Engineer: A phenylalanine on the target, a putative cytoplasmic protein from Dikarya, sits where two helices of a 64-residue minibinder meet it.

The target is: MAEPFDANTAGNAEEIEMQFAVKTVEHLEAYEKILQTIPPKLIKFTPIDDELYNNLLDEFPEFKFEENLRELNEDEMKSAKGKERWRRFIMPYEKRVTDYNFGTLIRRRSDELYTQDNSILITRVQFFAIEIARNRAGLNEAVYLAAQAKKA

The starting binder is: QRFRFEAPPGLSRRERLELMLAAQARAMREADPEYEEVFRRTPGSKEERLRKLSRYRMTKFFLE

The predicted pose of the binder on its target:
Amino acid sequence: MAEPFDANTAGNAEEIEMQFAVKTVEHLEAYEKILQTIPPKLIKFTPIDDELYNNLLDEFPEFKFEENLRELNEDEMKSAKGKERWRRFIMPYEKRVTDYNFGTLIRRRSDELYTQDNSILITRVQFFAIEIARNRAGLNEAVYLAAQAKKA
Amino acid sequence: QRFRFEAPPGLSRRERLELMLAAQARAMREADPEYEEVFRRTPGSKEERLRKLSRYRMTKFFLE
């Protein structure tokens, strides 16, 4: 051991939690800026976006209805049954999506920006799949168009 | 698993989101009787531990 075990360093869970929070907010601010500056239908997330999209609609046919993509139901997603469905969707990507199970924030409503009330903690694979679907359905255009209007 | 958080007045959006996320992570830690052992046994640099512990937390509460 290069250093003795230090209970303060090892027990500093609050620092780890805050660093997670800081990095997560940095990433969402970068994504939010992208949504405001690039037409959302042009945004690519992964080399397998088509597969993620098709598998999402296969496993969650309710997302074929735009309102279920426009506003997510956090209670359903995080219910026991919802988590089981999402686990089946997510686990096949363990070796195909970098940091597939890392935590990130998704907007609850696609037509609003990230705020405390409009942010849901999910995994990275869920974020990609839902945002790909939102972009292809034109639901993230609201954020882009609002940002363009402010520039005018 | 909804985590309610009341931010002090006068905070920026960034600060509100950071505090909300930290509060959620703390709540997940406090709800997990195995966390202290996992935390102590997770090796690596500060950055490596952040990634491993964040994945453990997400796996515990969203995939198990």

Analyst: That is target Phe20, touched by binder Leu21 from the first helix and Leu50 from the third. All structures here are computed, and outcomes come from assessing their interfaces, with nothing measured.

Engineer: What does F62H do? Binder Phe62, late in the third helix, rests against target Lys78 and Leu121.

Analyst: Predicted binding is stronger, and this becomes the running best. His62 keeps both contacts and adds a hydrogen bond to target Lys78. A polar ring probably suits this spot between a charged and a nonpolar side chain.

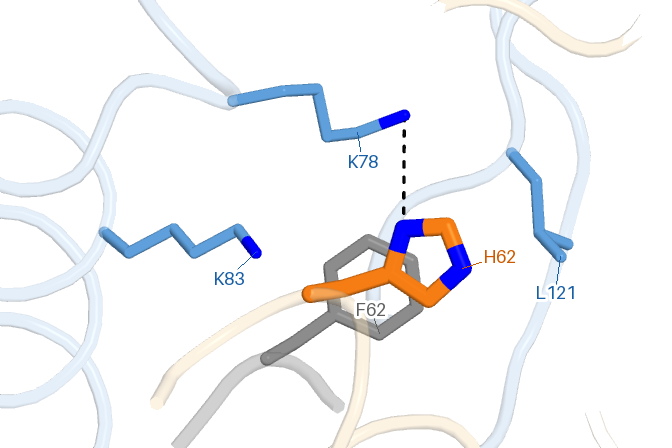
F62H, with the old side chain gray, the new one orange, and target Lys78, Lys83 and Leu121 blue. In every panel, a dashed line is a polar contact in that particular model; the description keeps to bonds found in a majority of the models.

Engineer: And A25F+A27L+S45D+H62F? Binder Ala25 touches target Glu17, His62 bonds to target Lys78, and the other two have no lasting partners.

Analyst: It is a poorer predicted binder. Phe25 adds target Phe20 and Leu121, but the hydrogen bond to Lys78 disappears. Undoing the histidine plausibly contributes.

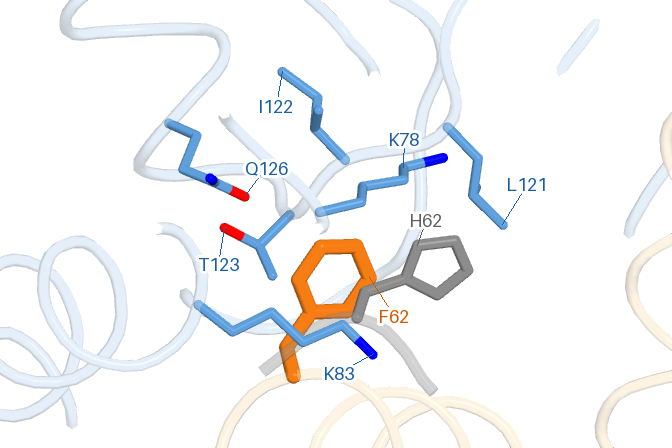
H62F beside target Lys78, Leu121 and Thr123.

Engineer: What about R13L+L17K+L19Y+A25R, along the first helix? Binder Arg13 holds target Glu32 and the Tyr114 backbone, Leu17 meets target Leu28 and Thr115, Leu19 grazes target Met18, and Ala25 meets target Glu17.

Analyst: Predicted binding is far weaker. No reliable pose emerges, so the new contacts are unknown. Removing a salt bridge while putting charges at packing positions may be responsible.

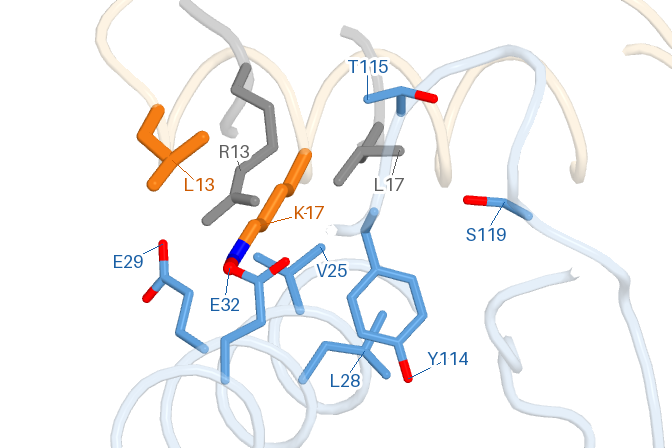
L17K and R13L near target Leu28, Glu32 and Tyr114.

Engineer: How does A25F fare alone, replacing the alanine against target Glu17?

Analyst: The variant is a poorer predicted binder. The ring reaches target Glu17, Phe20 and Leu121, while binder Leu63 loses target Thr123. These contacts don't readily explain the decline.

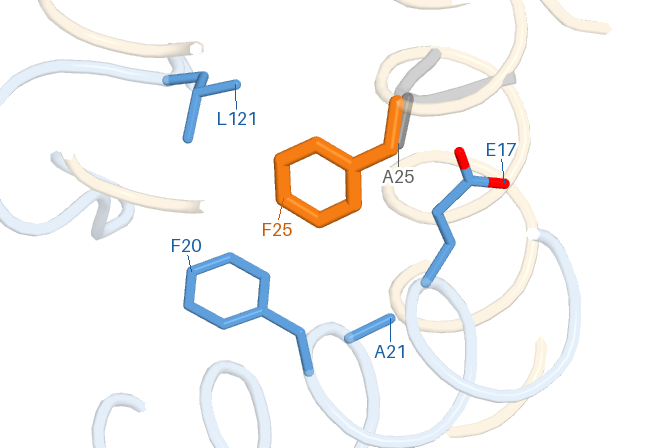
A25F among target Glu17, Phe20 and Leu121.

Engineer: Take R13F+R16Y+L17I+Y35D. Binder Arg13 pairs with target Glu32, Leu17 meets target Leu28 and Thr115, and binder Arg16 and Tyr35 skim target Gln116 and Ala13, respectively.

Analyst: Predicted binding is much weaker, with no trustworthy placement on the target. Both variants that lose their pose replace binder Arg13 and Leu17, suggesting an anchor there without isolating either residue.

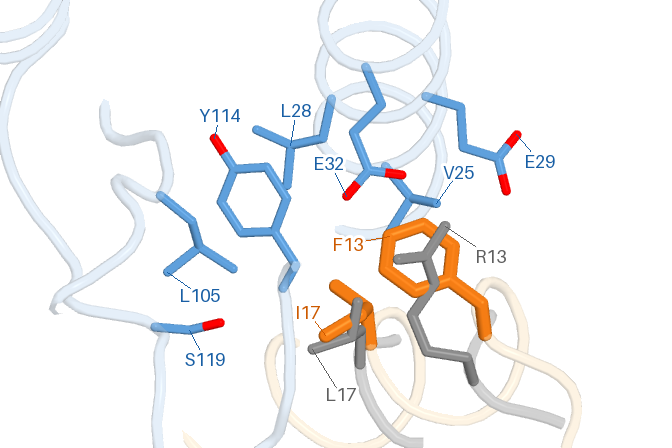
L17I and R13F near target Val25, Glu32 and Tyr114.

Engineer: And R2K+E18L+L19D+M58I? Binder Arg2 pairs with target Glu74 and Asp75, Glu18 lies on target Ala21, Val22 and Val25, and Leu19 grazes target Met18. Binder Met58 spans target Gly103, Leu121, Ile122 and Thr123.

Analyst: That gives a poorer predicted binder. Leu18 preserves the packing, Lys2 and Asp19 hold nothing steadily, and Ile58 loses target Ile122 and Thr123. The lost salt bridges and isoleucine's shorter reach may both matter.

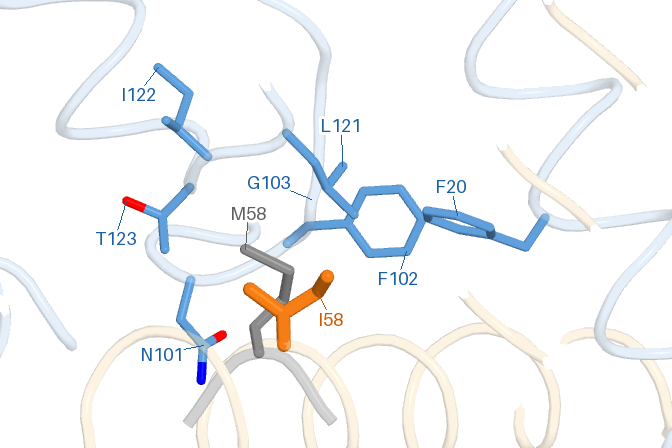
M58I beside target Gly103, Leu121, Ile122 and Thr123.

Engineer: What of F5S+F39Y+R49L+H62D? Binder Phe5 makes a backbone hydrogen bond to target Gln116, Phe39 covers target Asn12, Ala13 and Ile16, Arg49 brushes that isoleucine, and His62 meets target Lys78 and Leu121.

Analyst: Predicted binding is far weaker. Binder Tyr39 and Leu49 both lie against target Ile16, but Ser5 disengages. Asp62 forms a salt bridge with target Lys78 and leaves Leu121, so charge may be no substitute for a ring's packing.

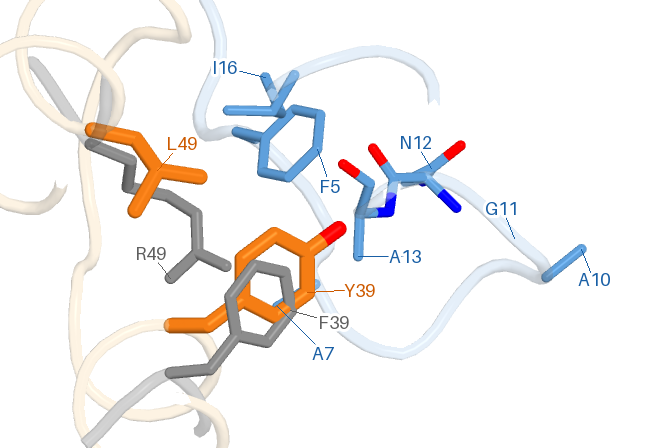
F39Y and R49L near target Asn12, Ala13 and Ile16.

Engineer: What happens with K46S? Binder Lys46, in the third helix, forms a salt bridge with target Glu15.

Analyst: Predicted binding is about the same, so the running best stays. Ser46 hydrogen-bonds to target Gln19, and the salt bridge appears dispensable.

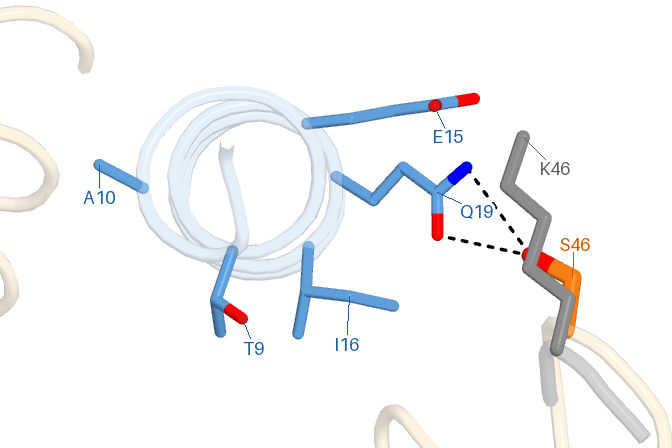
K46S beside target Glu15 and Gln19.

Engineer: And K46P, replacing that same partner of target Glu15?

Analyst: It is a comparable predicted binder and isn't kept. Pro46 has no stable contact, suggesting this position contributes little.

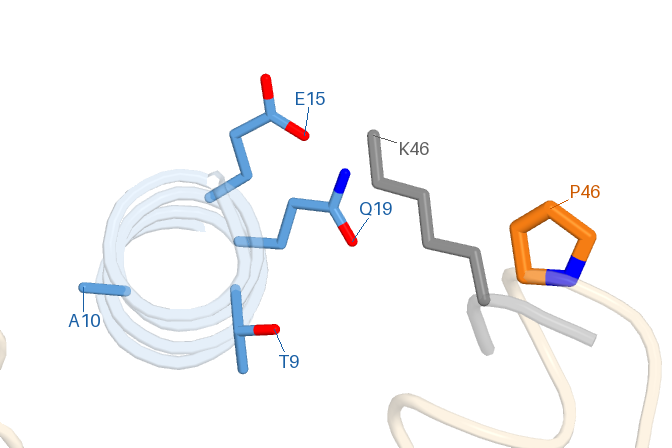
K46P near target Thr9, Glu15 and Gln19.

Engineer: How about M20L+A25L+L53I+S54Y? In that order, the old residues touch target Gln116, Glu17, Ile16 and Phe102.

Analyst: Predicted binding weakens. Leu20 keeps its partner, Leu25 and Tyr54 both reach target Phe20, and the tyrosine bonds to target Gly103's backbone. However, Ile53 loses its contact and first-helix packing shifts, perhaps to accommodate the added bulk.

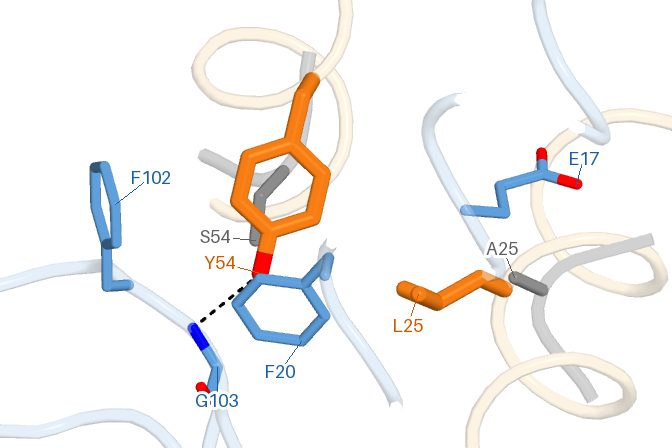
S54Y and A25L around target Phe20, Phe102 and Gly103.

Engineer: Consider F5E+R14K+A22I+R29K. Binder Phe5 bonds to target Gln116, and Ala22 skims target Glu17, Met18 and Ala21. Binder Arg14 and Arg29 pair with target Glu29 and Glu17.

Analyst: This is a much poorer predicted binder. Ile22 settles on target Met18 and Ala21, but Glu5 detaches and neither lysine keeps its salt bridge. Arginine's longer reach and forked tip may suit these glutamates better.

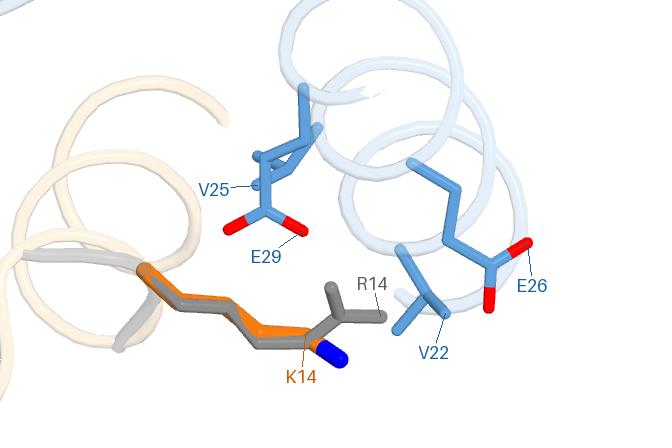
R14K beside target Val25, Glu26 and Glu29.

Engineer: And L19I+A25G+F39A+L63D? Binder Leu19 grazes target Met18, Ala25 meets target Glu17, and Phe39 covers target Asn12, Ala13 and Ile16. Binder Leu63, in the tail, nestles among target Trp86, Arg87, Ile90 and Thr123.

Analyst: Predicted binding is far weaker. Ile19 and Gly25 touch little, Ala39 keeps only target Ala13, and Asp63 merely brushes target Arg87. Lost hydrophobic packing is a likely cause, and glycine may also loosen the helix.

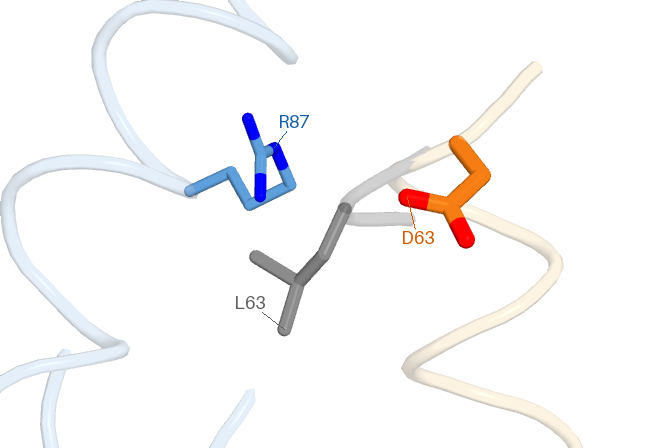
L63D near target Arg87, with the old binder laid onto the new pose.

Engineer: What about L21F+A25F+S54N+R55G? Binder Leu21 touches target Ala21, Thr24 and Leu105, Ala25 meets target Glu17, Ser54 meets target Phe102, and Arg55 pairs with target Asp99.

Analyst: It is a better predicted binder, and all four mutations carry forward. Phe21 adds target Phe20, Gly103, Thr104 and Leu121, and Phe25 also reaches that leucine. Asn54 bonds to target Gly103's backbone, and Gly55's backbone to target Asn101. Since A25F alone is unfavorable, its companions probably offset it or change its fit.

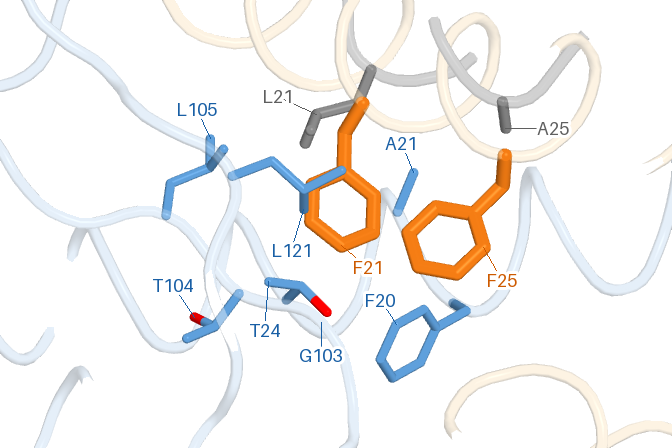
L21F and A25F among target Phe20, Leu105 and Leu121.

Engineer: Then R40E+M58S+H62E+E64Y? Binder Arg40 touches target Glu3, Met58 spans the target strands, His62 meets target Lys78 and Leu121, and Glu64 makes a backbone hydrogen bond to target Lys83.

Analyst: Predicted binding is much weaker. Tyr64 gains packing around target Trp86, but Glu40 disengages, Ser58 shifts to target Asn101, and Glu62 trades histidine's partners for a backbone bond to target Lys83. Stripping side-chain packing from the strands probably costs more than the tail gains.

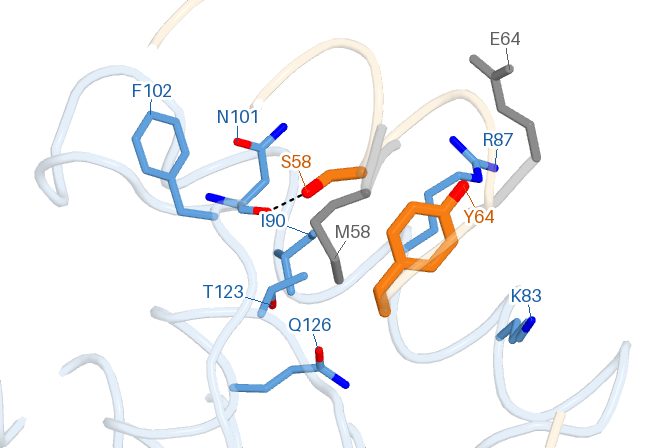
E64Y and M58S near target Lys83, Arg87 and Asn101, with the old binder overlaid on the new pose.

Engineer: And M20F+F21L+K46I+T59I? Binder Met20 touches target Leu105 and Gln116, Phe21 spans target helix and strands, Lys46 now meets target Asn12, and Thr59 hydrogen-bonds to target Asn101.

Analyst: Predicted binding strengthens, making this the running best. Binder Phe20 keeps methionine's partners, Leu21 returns to target Ala21, Thr24 and Leu105, Ile46 hardly touches anything, and Ile59 leans on target Asn101. The ring may fit better at position 20 than at 21, but the contacts single out no cause.

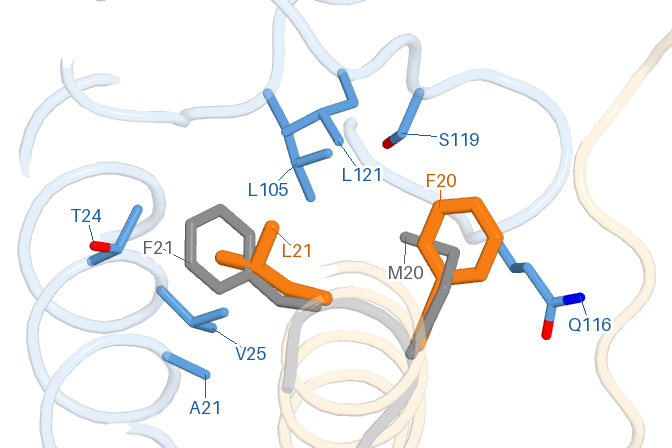
F21L and M20F beside target Thr24, Leu105 and Gln116.

Engineer: What does L17Y do? Binder Leu17 now sits against target Val25, Tyr114 and Thr115.

Analyst: It makes a poorer predicted binder. Tyr17 gives up target Thr115, adds Leu105 and Ser119, and bonds to the Gln116 backbone, while binder Phe5 loses its own bond to that glutamine. The larger ring may disturb its neighbors.

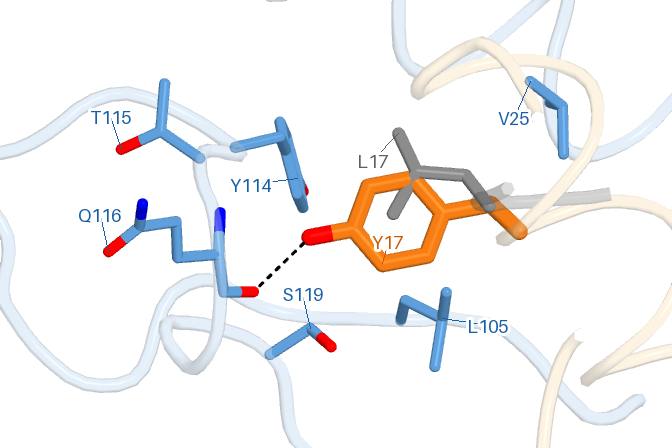
L17Y among target Val25, Tyr114 and Gln116.

Engineer: How about Q1R+F39R+H62F+E64Q? Binder Gln1 skims target Glu74 and Asp75, and Phe39 now rests on target Phe5 and Thr9. Binder His62 and Glu64 bond to target Lys78 and Lys83.

Analyst: Predicted binding is far weaker. Arg1 and Gln64 make only glancing contact, Arg39 finds no steady partner, and Phe62 touches target Lys78 and Gln126 without a hydrogen bond. Losing that bond and the aromatic packing at 39 plausibly adds up.

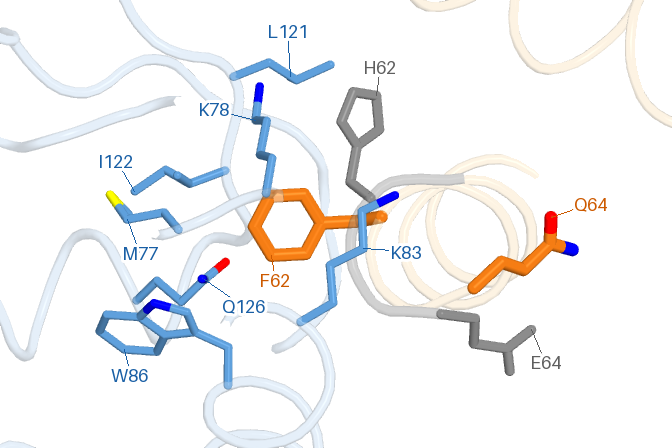
H62F and E64Q near target Lys78, Lys83 and Gln126.

Engineer: And R13F+L21V+R49H+H62Y? Binder Arg13 pairs with target Glu29 and Glu32, Leu21 meets target Ala21, Thr24 and Leu105, Arg49 bonds to target Glu3's backbone, and His62 holds target Lys78.

Analyst: The result is a much poorer predicted binder. Val21 keeps its partners, His49 meets target Phe5, and Phe13 lies on target Tyr114. Tyr62 moves toward target Trp86 and Gln126. The new packing probably fails to repay the lost salt bridges and lysine bond.

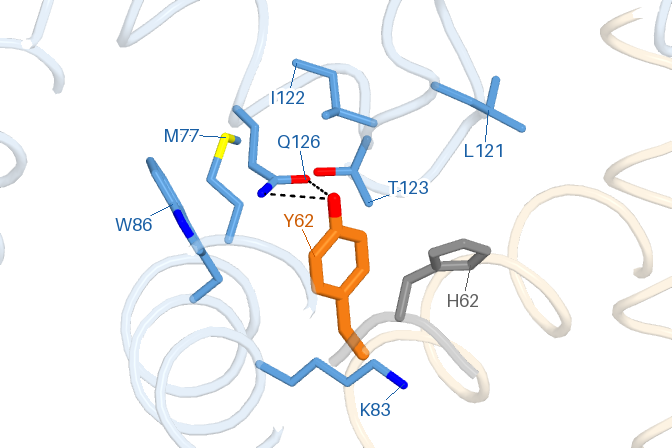
H62Y among target Lys83, Trp86 and Gln126.

Engineer: What of L21A+R29M+L50I+L63M? Binder Leu21 has those same partners, Arg29 pairs with target Glu14 and Glu17, Leu50 touches target Ala13, Ile16 and Phe20, and Leu63 meets target Trp86, Arg87 and Ile90.

Analyst: Predicted binding is much weaker. Ile50 and Met63 retain their partners, but binder Ala21 loses target Thr24 and Leu105, and Met29 cannot form salt bridges. Those losses seem the likelier causes.

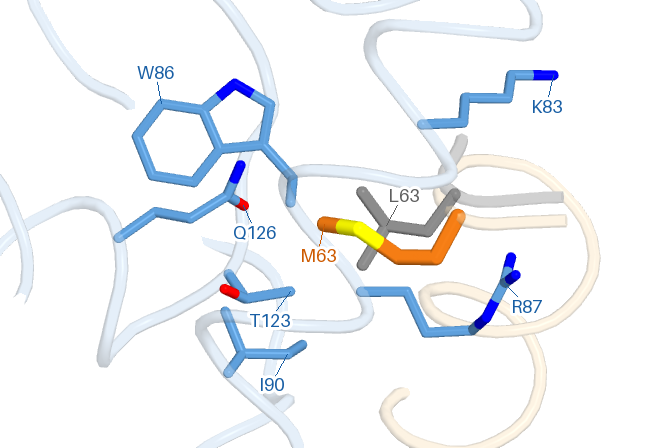
L63M beside target Trp86, Arg87 and Ile90.

Engineer: Which design is best overall?

Analyst: The one carrying M20F+A25F+K46I+S54N+R55G+T59I+F62H, a far better predicted binder than the start, with a confidently modelled interface.

Its sequence is: QRFRFEAPPGLSRRERLELFLAAQFRAMREADPEYEEVFRRTPGSIEERLRKLNGYRMIKFHLE

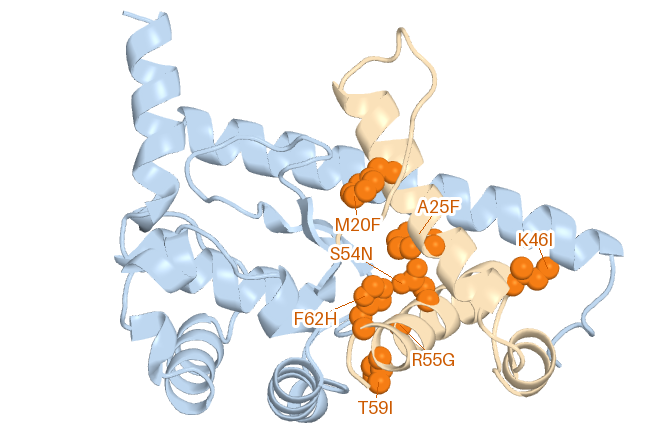
The final complex, target pale blue and binder pale orange, with side chains that differ from the start as orange spheres.

Engineer: What does this target want from a binder?

Analyst: The predictions favor histidine at binder position 62, hydrogen-bonding to target Lys78 while touching Leu121. That is the only gain isolated by a single mutation.

Combined mutations suggest keeping binder arginines at 13, 14 and 29 for the target's helical glutamates, leucines at 17, 21 and 63 for its nonpolar patches, Phe39 for its N-terminal region, and Met58 across its strands. Binder Phe20, Phe25, Asn54, Gly55 and Ile59 are supported only in combination, while position 46 is tolerant.

The predictions disfavor tyrosine at 17, phenylalanine at 25 without accompanying changes, and variants that swap those nonpolar anchors for small or charged side chains. Extra contacts alone don't ensure stronger predicted binding.